The target was a YbjN domain-containing protein from Aliiroseovarius.

Target sequence: MKSFLFSGALALSMMGGHAATAQQVKASEPASVLAYFEDLGAPAKLVEDSVGDPSVEVQYYGTSMVVFFYGCRNNTNCNSLQFFAAYTAESEITLEGLNDWNAAQRYGRAYRAEDGRKMLEYDIYTGQDGVSMADFDEVFDIWTEVVESFEDALS

Starting minibinder sequence: DRRAVLAAIRDPARTPEEQLDLLEEARRRGEVPGFSYVLNEIRREAGISPDDPRVQELRELGRALRRQ

Structure prediction before any mutation:
Amino acid sequence: MKSFLFSGALALSMMGGHAATAQQVKASEPASVLAYFEDLGAPAKLVEDSVGDPSVEVQYYGTSMVVFFYGCRNNTNCNSLQFFAAYTAESEITLEGLNDWNAAQRYGRAYRAEDGRKMLEYDIYTGQDGVSMADFDEVFDIWTEVVESFEDALS
Amino acid sequence: DRRAVLAAIRDPARTPEEQLDLLEEARRRGEVPGFSYVLNEIRREAGISPDDPRVQELRELGRALRRQ
Repeated sequence: MKSFLFSGALALSMMGGHAATAQQVKASEPASVLAYFEDLGAPAKLVEDSVGDPSVEVQYYGTSMVVFFYGCRNNTNCNSLQFFAAYTAESEITLEGLNDWNAAQRYGRAYRAEDGRKMLEYDIYTGQDGVSMADFDEVFDIWTEVVESFEDALS
Repeated sequence: DRRAVLAAIRDPARTPEEQLDLLEEARRRGEVPGFSYVLNEIRREAGISPDDPRVQELRELGRALRRQ
């Protein structure tokens, strides 16, 4: 009787697994970025930007923000993320006020677009290997502090 | 589980003040993911000003624990 001839085949199928939960956040895997925000409970969706690169839209308690992907090859295998928020032209902050804000902090950068909108950006490099969930928690914590600081400056 | 920590802090039976106190305790233990995100969710939902002394105290705590 040939009862155990398929033991090797089952072992191979079990070895095909599960990159089970070593959760790195990396621009080369846009789903890992989406999953970070979903795991946090933040409403988010994966979309494409105007040039076909991945992008993640995130709701931050009534405010939309975008995570753009950079360093892409053929719209894939990206190596960098940029947190982005845009504010209307209605704020009366001056270029000097923006310069003072930029000089007063270590992270993020702000500028006035040609149409008068104020842009807020924070870039991080994840490379091909990505960053841990714990390190990305600190990245996102820094971004949310940057947003709150800039919104205070605009008010 | 990260969601379990956040759900415990954000229990709807808790007042905003209780949620902020639990958030502080969890941050000091290194157990809260997205500290500033959660802080701002609590304060905005409750209508608490960003200039509120308790909110400012918690923002300063987060920076000090990050060593900024």

All structures and outcomes below were computed from models of the binding interface, and none was measured.

## Variant 1: R3H

When R3H was introduced into the binder, predicted binding stayed about the same. In helix 1, arginine had hydrogen-bonded to the backbone of target E38, whereas histidine bonded to the backbone of neighbouring D39 and rested against that residue. The trade appeared even, and the starting design remained the reference.

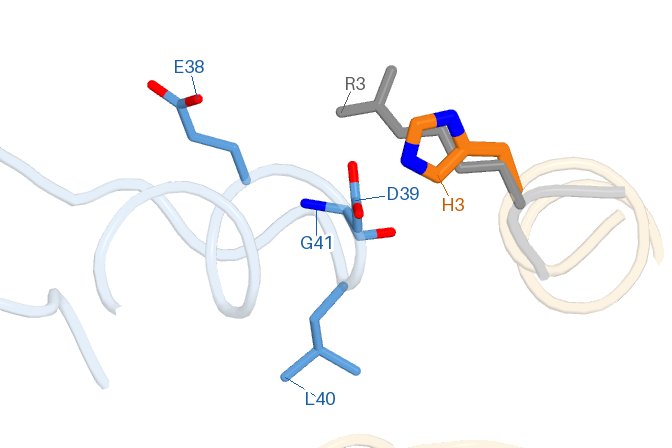
R3H, with the old side chain gray, the new one orange and target E38, D39, L40 and G41 blue. In every panel, a dashed line is a polar contact in that particular model; the description keeps to bonds found in a majority of the models.

## Variant 2: E41Q

Carrying E41Q, the binder improved on the reference in predicted binding. The helix 3 glutamate had packed against target Y61, which glutamine only grazed. Contacts did not explain the gain, although shedding a negative charge near an acidic target may have helped. This variant became the reference.

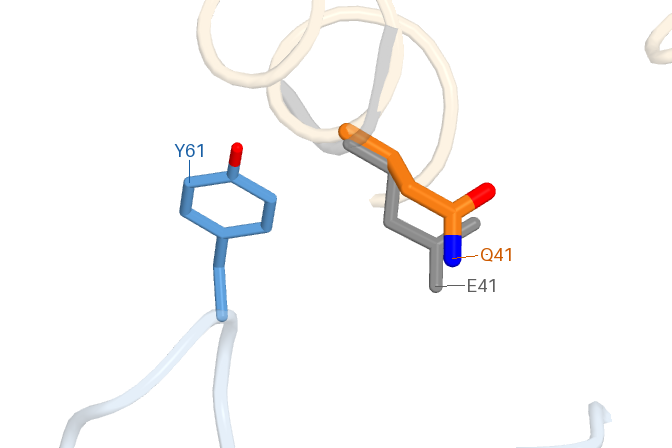
E41Q beside target Y61.

## Variant 3: R10F+N40R+R66Y

R10F+N40R+R66Y amounted to a predicted improvement. Binder N40 had contacted target Y60 and E148. The longer, positive arginine lay against target Y60 and Y61, hydrogen-bonded to T63 and the Y60 backbone, and formed salt bridges with E148 and E151. Binder Y66 gave up three salt bridges but hydrogen-bonded to target D141, while position 10 made no lasting contact before or after. N40R seemed the likeliest contributor, though it was not isolated. All three were kept.

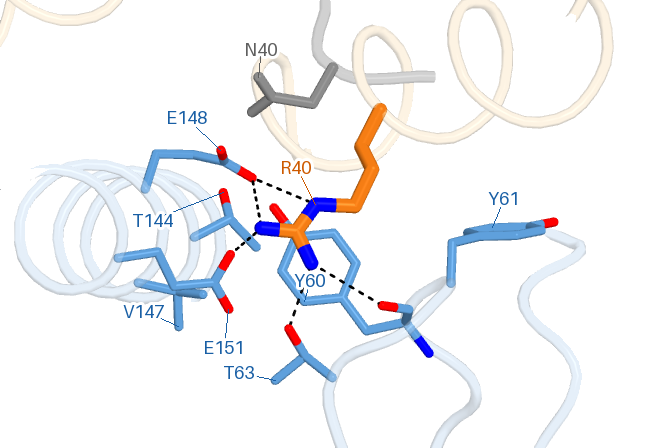
N40R among target Y60, Y61, T63, E148 and E151.

## Variant 4: G34Y+R40Y+G62D

The modelled interaction between the target and the G34Y+R40Y+G62D variant suffered severely. The binder could not be placed reliably, so its new contacts were unknown. Tyrosine could not have preserved arginine's salt bridges to target E148 and E151, and replacing the glycines may have crowded target D141 and E145. The reference stood.

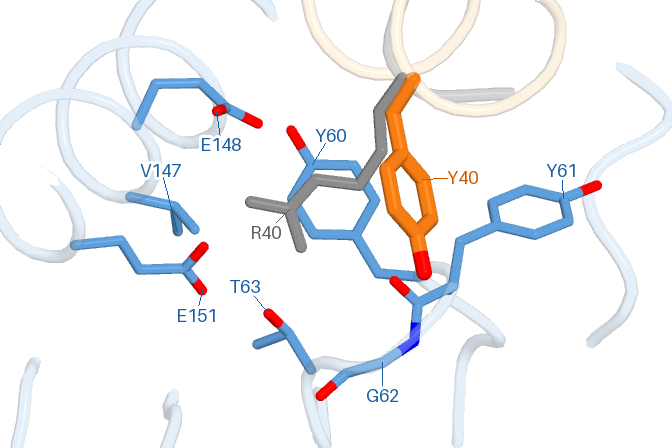
R40Y near target Y60, Y61, E148 and E151, with the variant superimposed on the earlier pose.

## Variant 5: R44Y

When R44Y was introduced, predicted binding improved. Arginine had packed against target Y61 and hydrogen-bonded to its backbone. Tyrosine lost that bond but covered both Y61 and G62, suggesting that a flat ring suited this target loop. The mutation was carried forward.

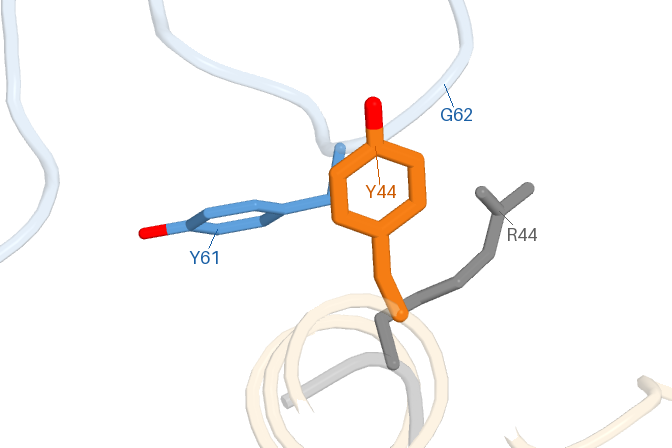
R44Y beside target Y61 and G62.

## Variant 6: R2V+G34W+Y66R

Carrying R2V+G34W+Y66R, the binder was impaired in predicted binding. Valine lost the salt bridges to target D39 and D137, while binder R66 recovered its three. Tryptophan, replacing a loop glycine, pressed against target L40, D137 and F140, and the binder shifted. The added contacts apparently did not repay the disturbance, and the set was discarded.

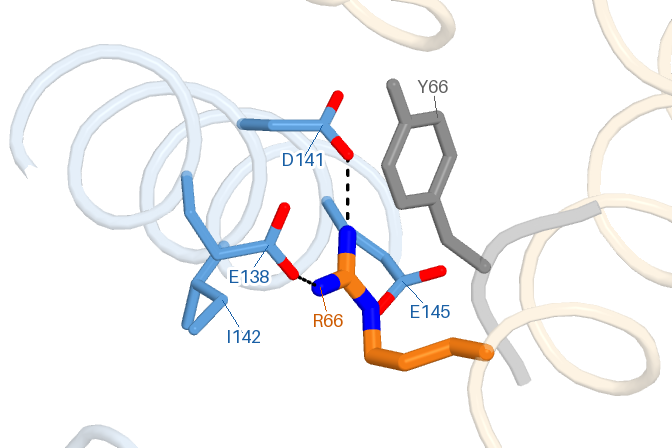
Y66R with target E138, D141, I142 and E145.

## Variant 7: Y66E

Y66E was roughly neutral in the predictions. Glutamate lost tyrosine's contacts with target D141 and sat near the like charge of E145. A new salt bridge from binder R63 to target E145 may have compensated. The reference retained Y66.

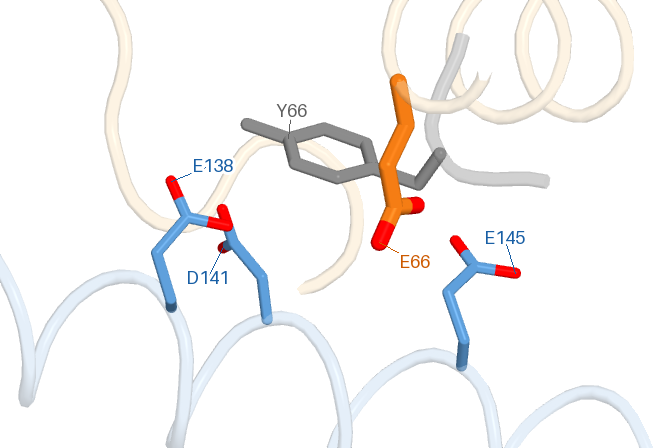
Y66E near target E138, D141 and E145.

## Variant 8: P33Y+Y44R+Y66R

The computed interaction with the P33Y+Y44R+Y66R variant benefited. The loop proline had touched target L40 and D137; the larger tyrosine lay against target Y36, M133 and D137, and the backbone of binder G34 gained a hydrogen bond to that aspartate. Binder R44 regained its bond to the target Y61 backbone, and R66 paired with target E138 and D141. Because Y44R undid a favorable mutation, the gain plausibly came from the other two. All three entered the reference.

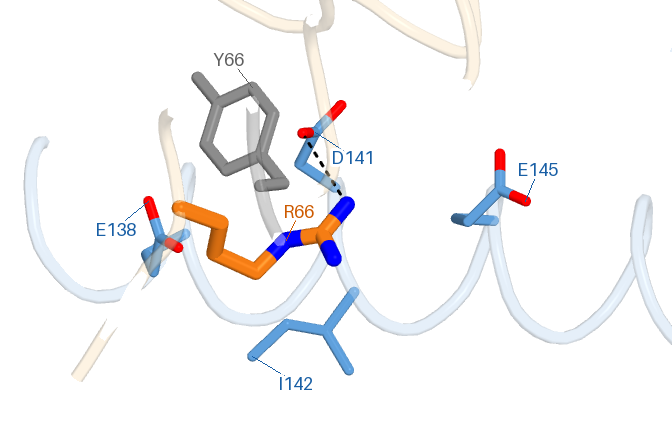
Y66R beside target E138, D141, I142 and E145.

## Variant 9: V32W+R44M

With V32W+R44M introduced, predicted binding weakened sharply. Valine had brushed target D137, and tryptophan found no stable partner. Methionine still touched target Y61 but could not donate arginine's hydrogen bond. These modest changes did not fully explain so large a loss, and neither mutation was kept.

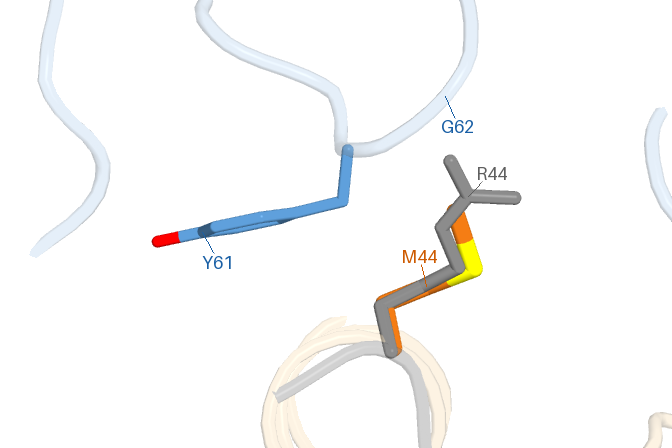
R44M beside target Y61 and G62.

## Variant 10: L6F+F35H+R40I

Carrying L6F+F35H+R40I, the binder fell far below the reference in predicted binding. No dependable arrangement of the complex emerged. Binder L6 had rested on target L40, and binder F35 had scarcely reached the target. Losing arginine's hydrogen bonds and salt bridges seemed the likeliest cause, as in variant 4, though neither variant isolated it. The set was dropped.

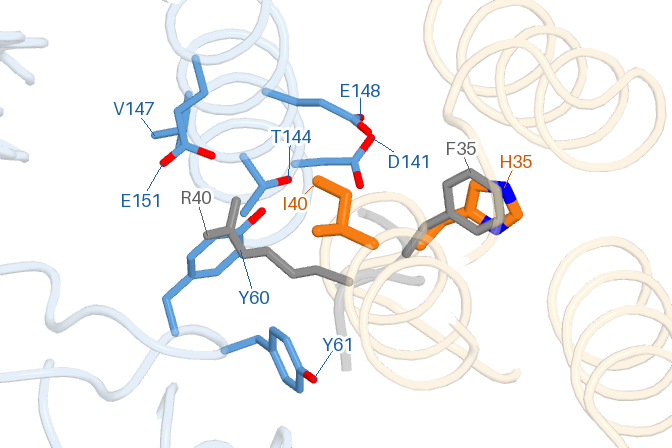
R40I and F35H with target Y60, Y61, D141, E148 and E151.

## Variant 11: Y33H+F35P+R44F

Y33H+F35P+R44F was a large predicted setback. Histidine hydrogen-bonded to target D137 but lost M133, while phenylalanine covered target Y61 and G62 much as tyrosine had. Proline, lacking a backbone NH, may have distorted the start of helix 3: the binder moved, and its G34 and S36 lost their backbone bonds to target D137 and D141. The reference was unchanged.

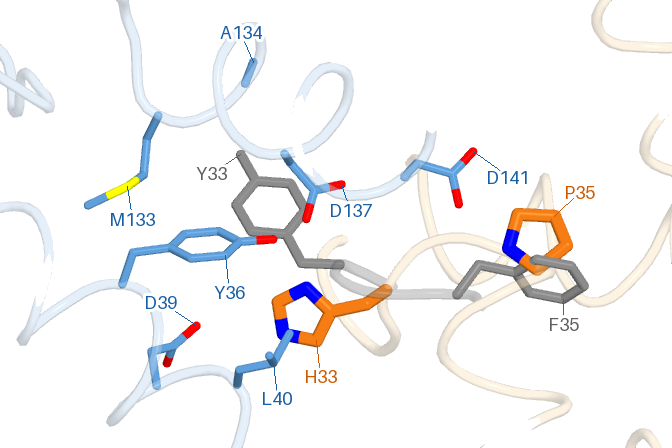
Y33H and F35P near target Y36, L40, M133, D137 and D141.

## Variant 12: R3N

The modelled interaction with the R3N variant suffered. Arginine had only skimmed target E38 and D39, and asparagine skimmed D39 alone, which explained little. Indirect effects were possible, since binder R40 lost its bond to target T63 and binder D51 approached the like charge of target D152. R3 was retained.

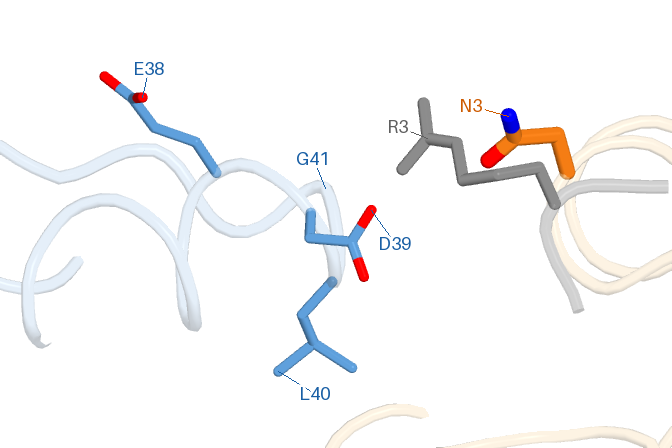
R3N beside target E38, D39, L40 and G41.

## Variant 13: Y33F+R44A+R59E

When Y33F+R44A+R59E was introduced, predicted binding weakened greatly. Alanine lost contact with target Y61, and glutamate forfeited the salt bridges from binder R59 to target E145 and D152. The binder docked differently, with phenylalanine against target L40, D137 and F140. Reversing a charge opposite an acidic patch probably contributed, and none of the three was kept.

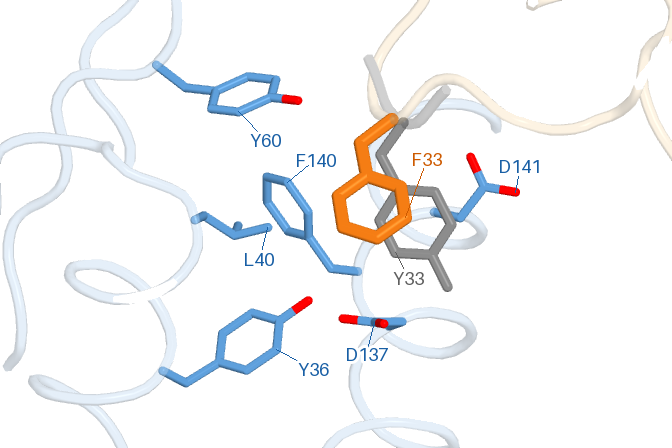
Y33F near target L40, Y60, D137 and F140, with the old binder superimposed on the new pose.

## Variant 14: Y37G

Carrying Y37G, the binder was predicted to bind less well than the reference. Tyrosine had nestled among target L40, A42, Q59, Y60, Y61 and F140. Glycine made only glancing contact with target Y61 and T144, and the binder slid, presumably because this largely hydrophobic pocket had lost its anchor. Y37 stayed.

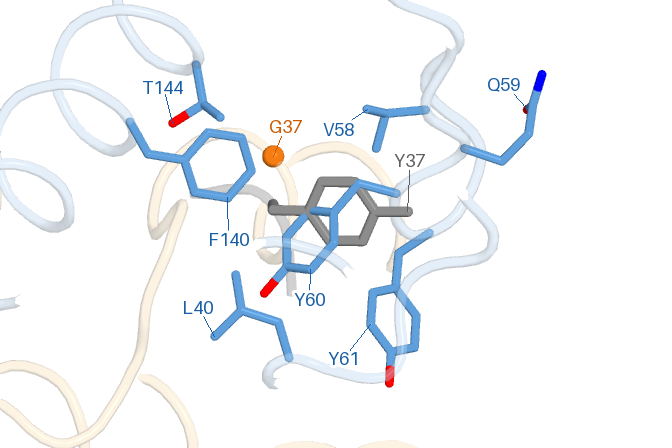
Y37G among target L40, Q59, Y60, Y61 and F140.

## Variant 15: L6V+S36T

L6V+S36T was a computed improvement. The shorter valine no longer reached target L40. Threonine kept serine's backbone bond to target D141, moved its side-chain hydrogen bond from target T144 to D141, and packed against T144. Its extra methyl group may have improved the fit, although the mutations were not tested separately. Both joined the reference.

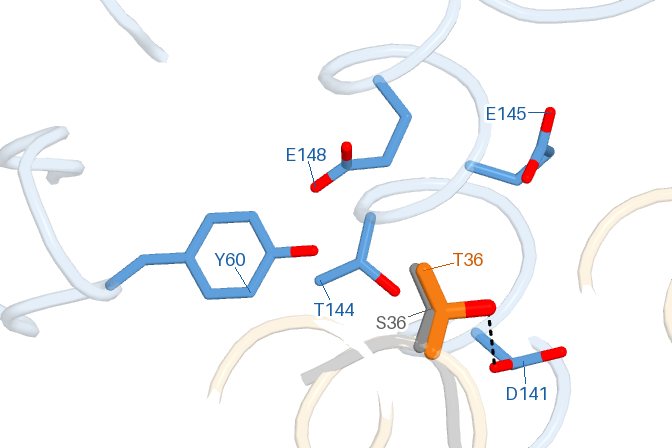
S36T with target Y60, D141, T144 and E145.

## Variant 16: R27G+R59L

The predicted interaction with the R27G+R59L variant suffered heavily. Binder R27 had hardly touched target E138, whereas binder R59 had bridged target E145 and D152. Neither replacement held a contact, and the binder shifted. Lost charge pairing was a likely cause, though glycine may also have loosened helix 2. The pair was rejected.

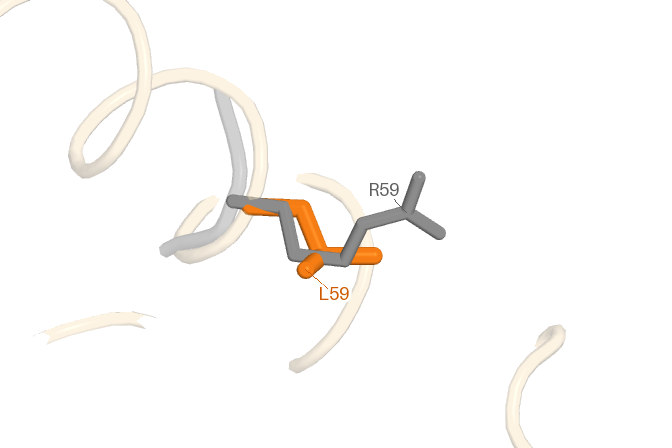
R59L, with the old binder superimposed on the new pose.

## Variant 17: R3Y+Y37W+R59N

With R3Y+Y37W+R59N introduced, predicted binding became much weaker. Binder Y3 traded hydrogen bonds to the target E38 and D39 backbones for packing against L40 and G41. Tryptophan left target L40, A42 and Y61 for a patch including M65, W143 and V147 as the binder moved. Asparagine lost both salt bridges of binder R59. Excess bulk, lost charge or both may have been responsible, and the reference stood.

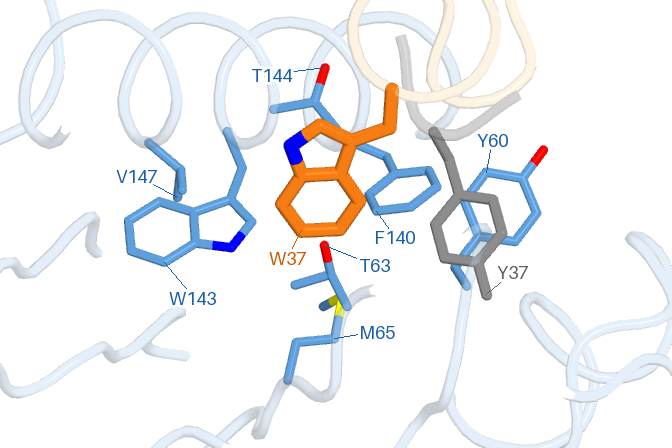
Y37W among target Y60, M65, F140, W143 and V147.

## The final design

Variant 15 was the best overall, differing from the start by L6V+R10F+P33Y+S36T+N40R+E41Q. Its interface was modelled with confidence, and its predicted binding was far better than that of the starting design.

Final sequence: DRRAVVAAIFDPARTPEEQLDLLEEARRRGEVYGFTYVLRQIRREAGISPDDPRVQELRELGRALRRQ

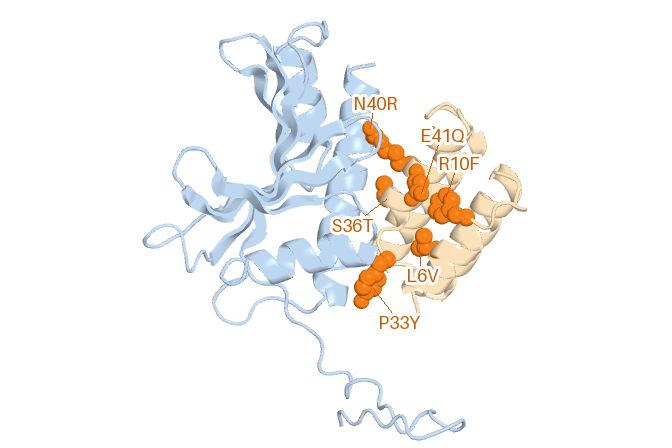
The final complex, with the target pale blue, the binder pale orange and side chains that differ from the start as orange spheres.

## What the target wanted

The predictions favored an aromatic anchor flanked by positive charge. Binder helix 3 carried the core: Y37 filled the pocket around target L40, Y60 and F140, while binder R40 linked target Y60 and Y61 with E148 and E151. Binder R43, R59, R63 and R66 paired with further acidic residues, although position 66 tolerated other side chains.

Beside target Y61, the models preferred glutamine to glutamate at binder position 41 and accepted arginine at 44, where tyrosine did better when tested alone. Near target D137 and D141, they favored binder tyrosine at 33, glycine at 34 and threonine at 36, on evidence from combined mutations.

The predictions argued against removing the binder's Y37 ring or changing R3 to asparagine. Every variant that replaced binder R40 or R59 fared far worse, though always alongside other mutations. With the same caveat, bulky rings at 32 or 34, proline at 35 and tryptophan at 37 were disfavored.